# Nanobody edits at the ThiS interface

Target, the bacterial sulfur carrier protein ThiS: MSSPERITVDVNGRPVEVPPGAPVPDVLHAAGIPADRKGIAVALDGAVVPRSQWAETQVDPGAVLEVVTATQGG

Starting nanobody, numbered sequentially along the chain: QVQLQESGGGLVQAGGSLRLSCKASGITIIDFILTWYRQAPGKERELVALILEDGEAFTVDSVKGRFTISRDNVQNTVYLEMNNLKPEDTAVYYCNALDVATNEQYWGQGTQVTVSS

Modelled complex:
């Protein structure tokens, strides 16, 4: 009956709650960002995460995720 | 031995332009994500722009439309073209190379950019 553990991560300045060990795509989903969206890049705690590694990259409590959009003449 | 050498910084008036270069040796940048960061006095280092190994480029909102990142795999160099510079762009700019296969990172020593009003 106890609630599952939840951790808080920051996504572009907005707190989101995810299960411990959530991978980047799950964090994006929790923030309302489609993980299959083209033209985005992700940095975790100031370090860029290649898209090929998103599914294998897990967040810790208090992590800061920065989602950046491609902007060369948009 | 891996080295990233930034150059092209300096003093410029607001509204001016600079082009930063980061020349790599000891690695071939083609397999790396290349990133420019900056750190202003008293502030945390922040992401400015990145370019993926396939050439897709990204810039943060604060510099969108003013800064352009590019790469030249033949010259083993990444560039940051900075236009319409503002005093708030004053910082030390650092080049970073991330090996996508190993997650190993390399950092340059930084180049100072100072924008006077």
């Amino acid at each position: 009956m106890s609630s599952p553990e939840r951790i808080t991560v920051d996504v572009n300045g907005r707190p989101v709650e995810v299960p411990p060990g959530a991978p980047v795509p799950d964090v994006l989903h929790a923030a309302g960002i489609p993980a299959d969206r083209k033209g985005i890049a992700v940095a975790l705690d100031g370090a860029v995460v290649p898209r090929s590694q998103w599914a294998e990259t897990q967040v810790d409590p208090g992590a800061v995720l920065e989602v950046v959009t491609a902007t060369q003449g948009g | 031995q891996v080295q990233l050498q930034e150059s092209g910084g300096g003093l410029v008036q607001a509204g001016g332009s600079l082009r930063l270069s980061c020349k790599a040796s000891g690695i071939t940048i083609i397999d790396f994500i290349l990133t420019w960061y900056r750190q202003a006095p008293g502030k945390e280092r922040e992401l400015v722009a990145l370019i993926l190994e396939d050439g897709e480029a990204f810039t943060v909102d604060s510099v969108k439309g003013r800064f352009t990142i590019s790469r030249d795999n033949v010259q083993n160099t990444v560039y940051l073209e900075m236009n319409n510079l503002k005093p708030e762009d004053t910082a030390v700019y650092y080049c970073n190379a991330l090996d996508v296969a190993t997650n190993e990172q390399y950092w340059g020593q930084g180049t100072q950019v100072t924008v006077s009003s």

All structures and binding outcomes here are predictions, with no measured affinities behind them.

## The CDRs against the target's strands and loops

With I33Y+F58Q, the modelled interface deteriorates sharply, and the starting design remains the parent sequence, the best so far. Originally, binder I33 in CDR1 touches target V48 and P50, while binder F58 in CDR2 covers target G39, I40, A41, V68, T69 and A70. The edited nanobody cannot be placed reliably. Putting a polar glutamine on that largely nonpolar patch may be costly, as may the bulkier tyrosine.

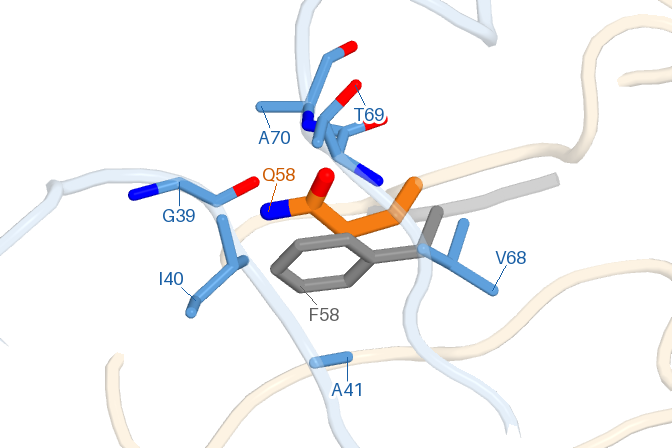
F58Q beside target G39–A41 and V68–A70, with the old side chain gray, the new one orange and target residues blue. These views use one predicted model apiece and draw its polar contacts as dashes; the discussion ignores those that don't recur across predictions.

L50M+L98Y ranks lower than the parent sequence. Binder L50 in CDR2 had rested on target A41, and binder L98 in CDR3 on target P50. The new binding geometry is uncertain, so neither the flexible methionine nor the larger tyrosine can be singled out.

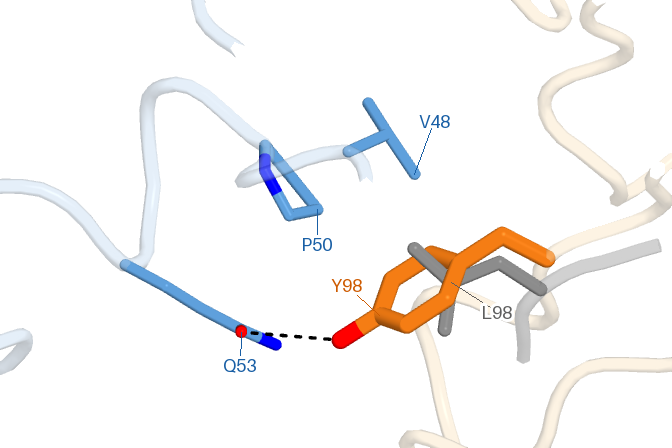
L98Y beside target V48, P50 and Q53.

L50F ranks higher and becomes the parent sequence. The phenylalanine keeps leucine's contact with target A41 and also reaches V48 and V68. Its broad ring probably fills the space between these nonpolar strand and loop residues more completely.

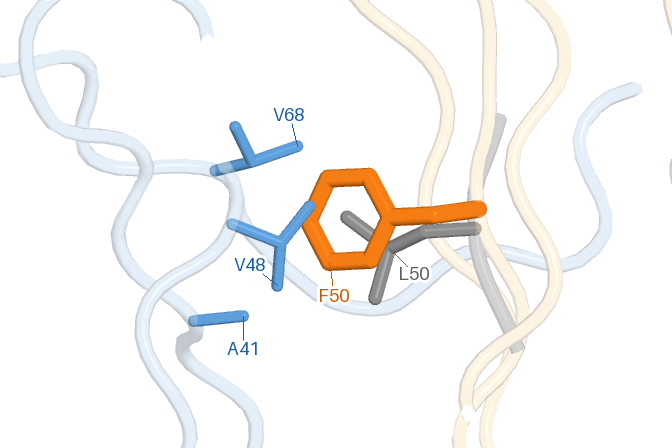
L50F beside target A41, V48 and V68.

Under I33L, the modelled interface deteriorates. Leucine touches target V48 and P50 just as isoleucine does, so the contacts do not explain the loss. Isoleucine's branch near the backbone may simply fit better here.

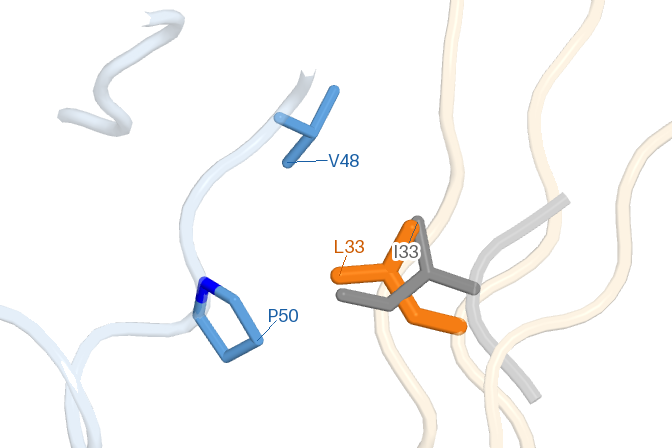
I33L beside target V48 and P50.

I33L+L98T also ranks lower. Binder L33 holds target V48 but loses P50, and the short T98 gives up leucine's contact with P50 as well. Less cover for that proline may matter, although I33L is already unfavorable alone.

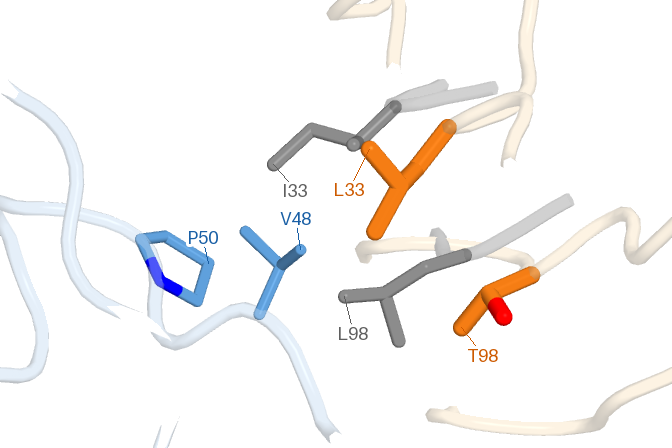
I33L+L98T beside target V48 and P50.

F58L+V100L ranks far lower. In the parent sequence, binder F58 spans target G39–A41 and V68–A70, while V100 in CDR3 touches target P50 and hydrogen-bonds through its backbone to Q53. No dependable arrangement emerges after the edits. Leucine is hydrophobic but may be a poor substitute for a flat ring.

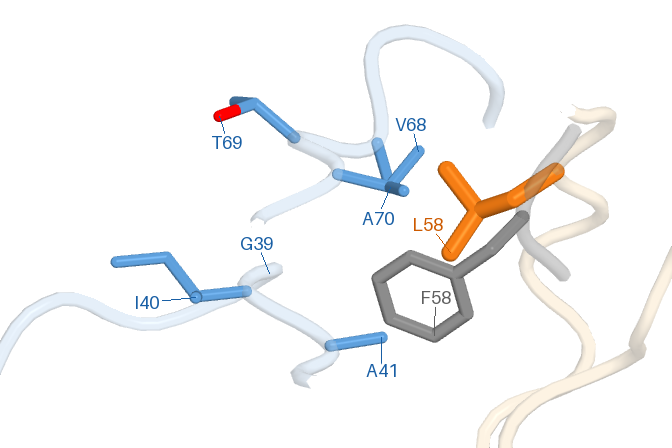
F58L beside target G39–A41 and V68–A70.

The modelled interface deteriorates severely with F58L+L98F. The nanobody loses the ring over target G39–A41 and V68–A70 and gains one where L98 met target P50, and its placement is again unresolved. Sharing F58L with the previous design casts suspicion on that edit without isolating it.

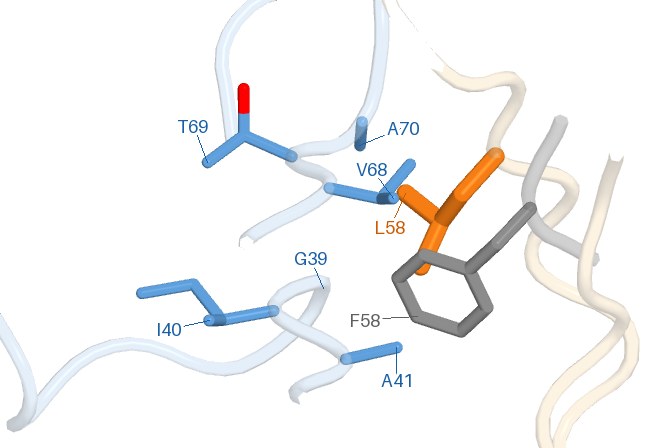
F58L beside target G39–A41 and V68–A70.

## CDR3 and the target's G46–P50 loop

With L98Q+Q105M, the modelled interface improves greatly, and both edits enter the parent sequence. Binder position 98 exchanges a nonpolar contact with target P50 for a hydrogen bond to the backbone of V48. Binder position 105, previously without a lasting contact, now lies against target A47. Glutamine's amide suits exposed loop backbone and methionine suits alanine's methyl group, so either edit or both may supply the gain.

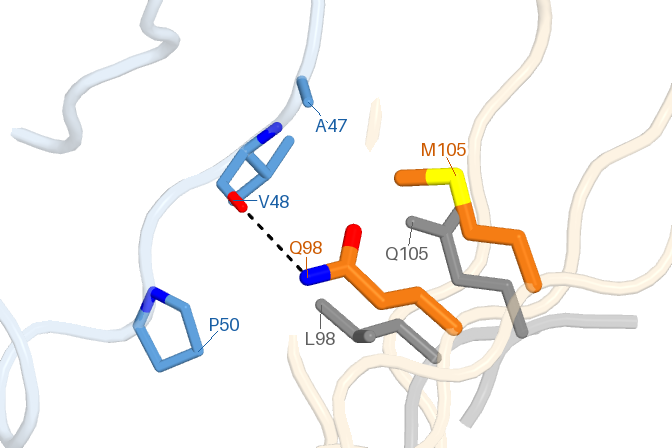
L98Q+Q105M beside target A47, V48 and P50.

## CDR2 and the patch around target A41 and V68

F50L+F58M ranks far below this parent sequence. Binder L50 retains target A41 but loses V48 and V68, and framework Y37 no longer rests against target G46. Binder M58 keeps all of phenylalanine's partners and adds target G39, a hint that touching the same residues need not mean fitting them equally well.

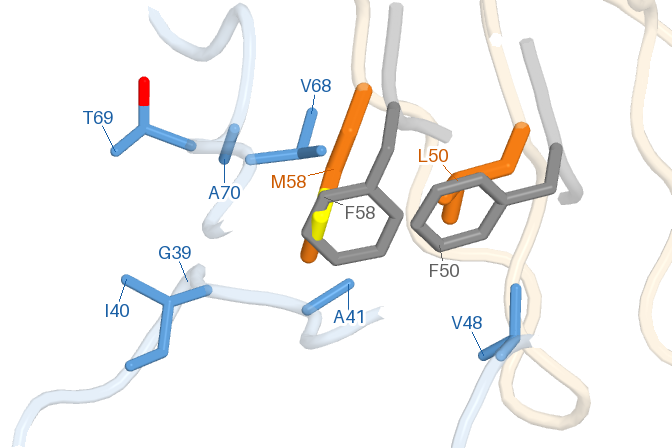
F50L+F58M beside target G39–A41, V48 and V68–A70.

For I29V+F50L, the modelled interface deteriorates. Neither residue at binder position 29 in CDR1 engages the target consistently. Binder L50 again reaches only target A41, and Y37 loses its nonpolar contact with target G46, although binder F58 picks up target G39. The reduced coverage at position 50 is the likelier cause.

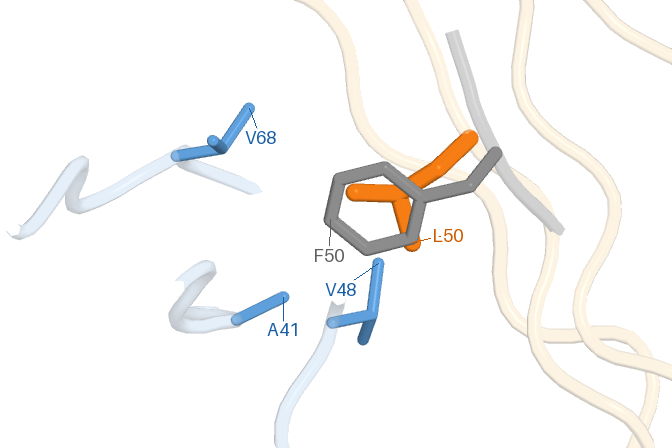
F50L beside target A41, V48 and V68.

A57N+F58T ranks much lower. Binder A57 had formed a backbone-to-backbone hydrogen bond with target T71, next to F58 on target I40, A41 and V68–A70. The edited complex is too uncertain to read, but a small, polar threonine seems unlikely to cover what the ring did.

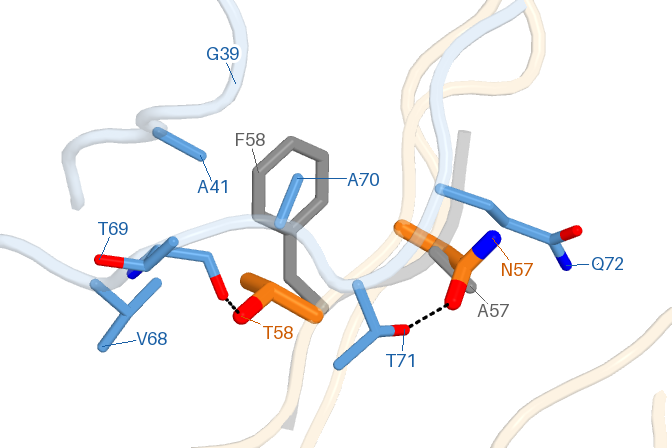
A57N+F58T beside target G39, A41 and V68–Q72.

F58L+Q98T makes the modelled interface deteriorate markedly. Binder L58 gains target G39 but loses V68 and T69, and T98 touches target P50 in place of glutamine's bond to V48. The hydrogen bonds from binder A57 to target T71 and from framework K64 to the target T69 backbone also disappear. New contacts, binder L47 with target A43 and E66 and binder L52 with target G39, suggest a shifted nanobody and do not compensate.

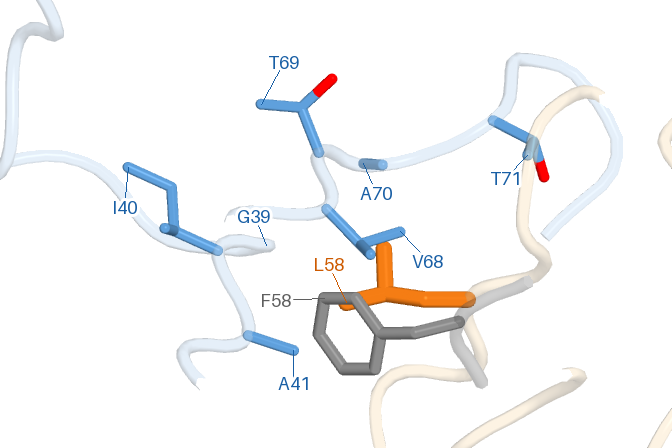
F58L beside target G39–A41 and V68–T71.

F58M+N103L likewise ranks far lower. Binder M58 trades target V68 for G39, and binder L52 comes against target A41. In CDR3, L103 touches target P50 but cannot make asparagine's hydrogen bond to Q53, in the target's helix. Both the missing ring and the missing polar group could contribute.

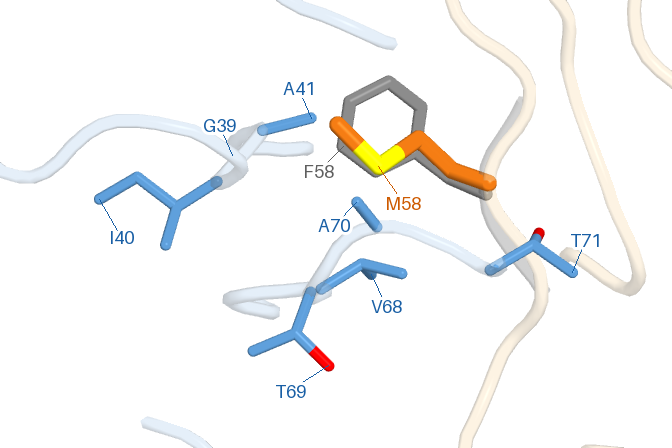
F58M beside target G39–A41 and V68–T71.

Adding F50L+A57P to the parent sequence lowers its rank. Binder P57 preserves the backbone bond to target T71 and also leans on that residue, while binder F58 gains target G39. Binder L50 again falls short of target V48 and V68, the more plausible source of the loss.

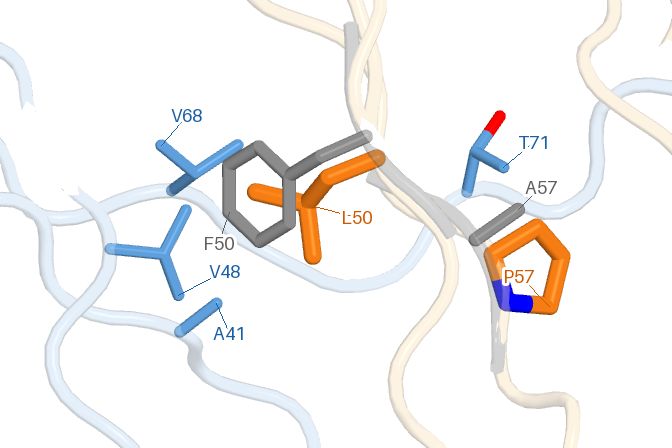
F50L+A57P beside target A41, V48, V68 and T71.

F50L alone ranks lower. Leucine keeps only target A41, even as binder F58 gains target G39, binder T59 pairs its backbone with target T69, and binder Q98 settles against target V48. This reversal confirms the predicted preference for phenylalanine. It also suggests that F58M adds its own penalty in F50L+F58M, where the drop is larger.

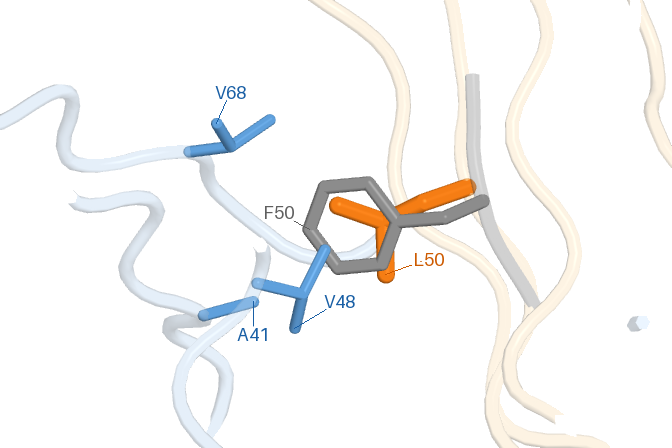
F50L beside target A41, V48 and V68.

## CDR3 and CDR1 near target P50 and Q53

With E56H+V100Y, the modelled interface deteriorates steeply. Binder Y100 keeps valine's backbone bond to target Q53, adds contact with P50 and hydrogen-bonds to S52. In CDR2, however, H56 loses glutamate's contact with target A70, and binder K64 releases the target T69 backbone. The losses at that end may outweigh the gains, or the tyrosine may itself displace the nanobody.

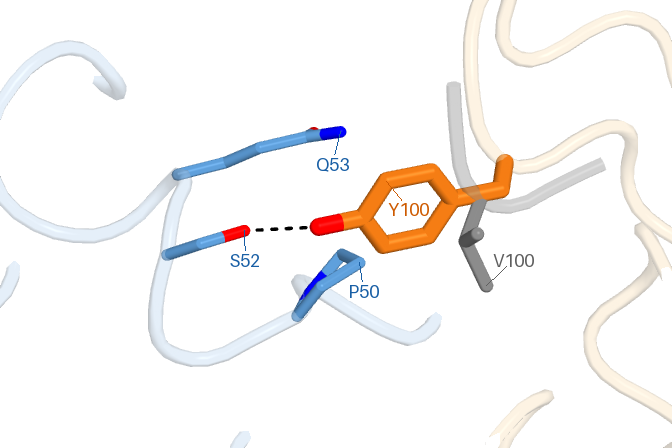
V100Y beside target P50, S52 and Q53.

D31L+V100P improves the modelled interface and is carried into the parent sequence. Binder position 31 in CDR1 stays clear of the target, and P100 keeps the backbone bond to target Q53, so the contacts offer no explanation. Proline might stiffen CDR3 in a suitable shape, or removing the aspartate's charge might help indirectly.

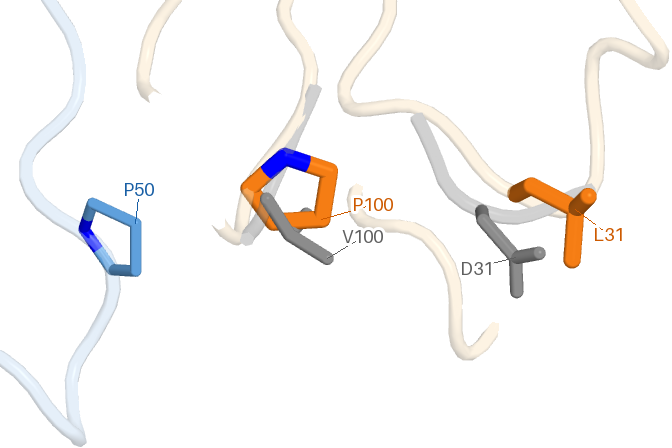
D31L+V100P with target P50.

I33Y ranks far lower. Binder I33 now touches only target V48. Tyrosine adds P50, and binder Q98 gains contact with target A47 and V48. Yet binder E56 leaves target A70, and the hydrogen bonds from binder K64 to the target T69 backbone and from binder N103 to target Q53 are lost. The ring may be large enough to push the nanobody out of position.

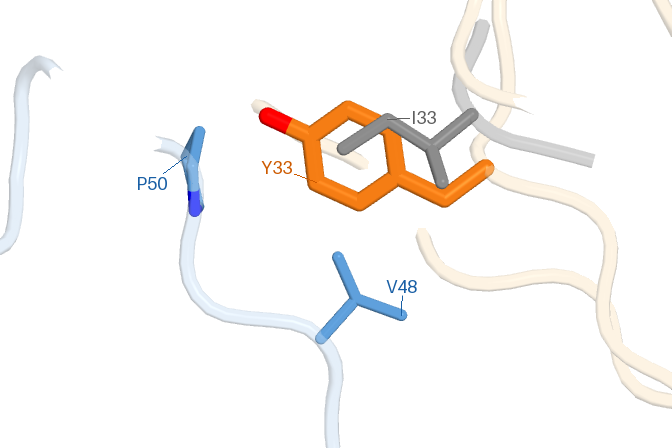
I33Y beside target V48 and P50.

## The whole interface

The best design carries D31L+L50F+L98Q+V100P+Q105M. It ranks far higher than the start and has a confidently predicted interface.

Its sequence: QVQLQESGGGLVQAGGSLRLSCKASGITIILFILTWYRQAPGKERELVAFILEDGEAFTVDSVKGRFTISRDNVQNTVYLEMNNLKPEDTAVYYCNAQDPATNEMYWGQGTQVTVSS

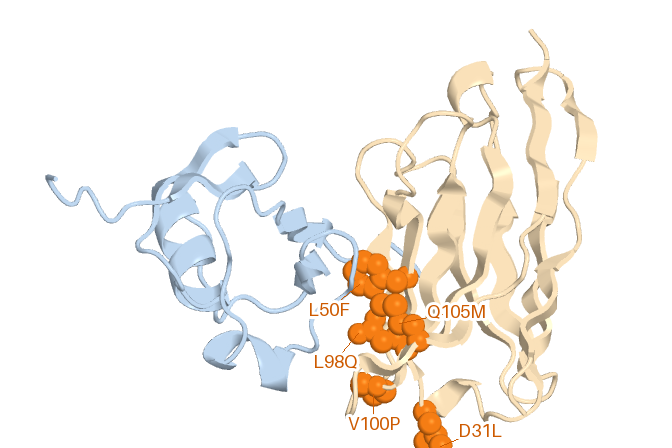
The final complex, with the target pale blue, the binder pale orange and side chains that differ from the start as orange spheres.

The predictions favor aromatic rings from CDR2 over the target's nonpolar strand surface: binder F50 on target A41, V48 and V68, and binder F58 on target I40, A41 and V68–A70. The evidence for F50 is direct. F58 is never edited alone, but every design replacing it ranks far lower. Against target V48, binder position 33 does better with isoleucine than with leucine or tyrosine.

Around this core, the models favor hydrogen bonds: binder Y37 and Q98 to the backbone of target G46 and V48, binder K64 and the A57 backbone to target T69 and T71, and binder N103 and the P100 backbone to target Q53. Binder E56 and M105 cover target A70 and A47. Q98 and M105 are supported only as a pair, as are L31 and P100.

The predictions argue against giving up either CDR2 ring, adding tyrosine's bulk at binder position 33, or accepting new local contacts at the expense of the hydrogen bonds to target T69, T71 and Q53.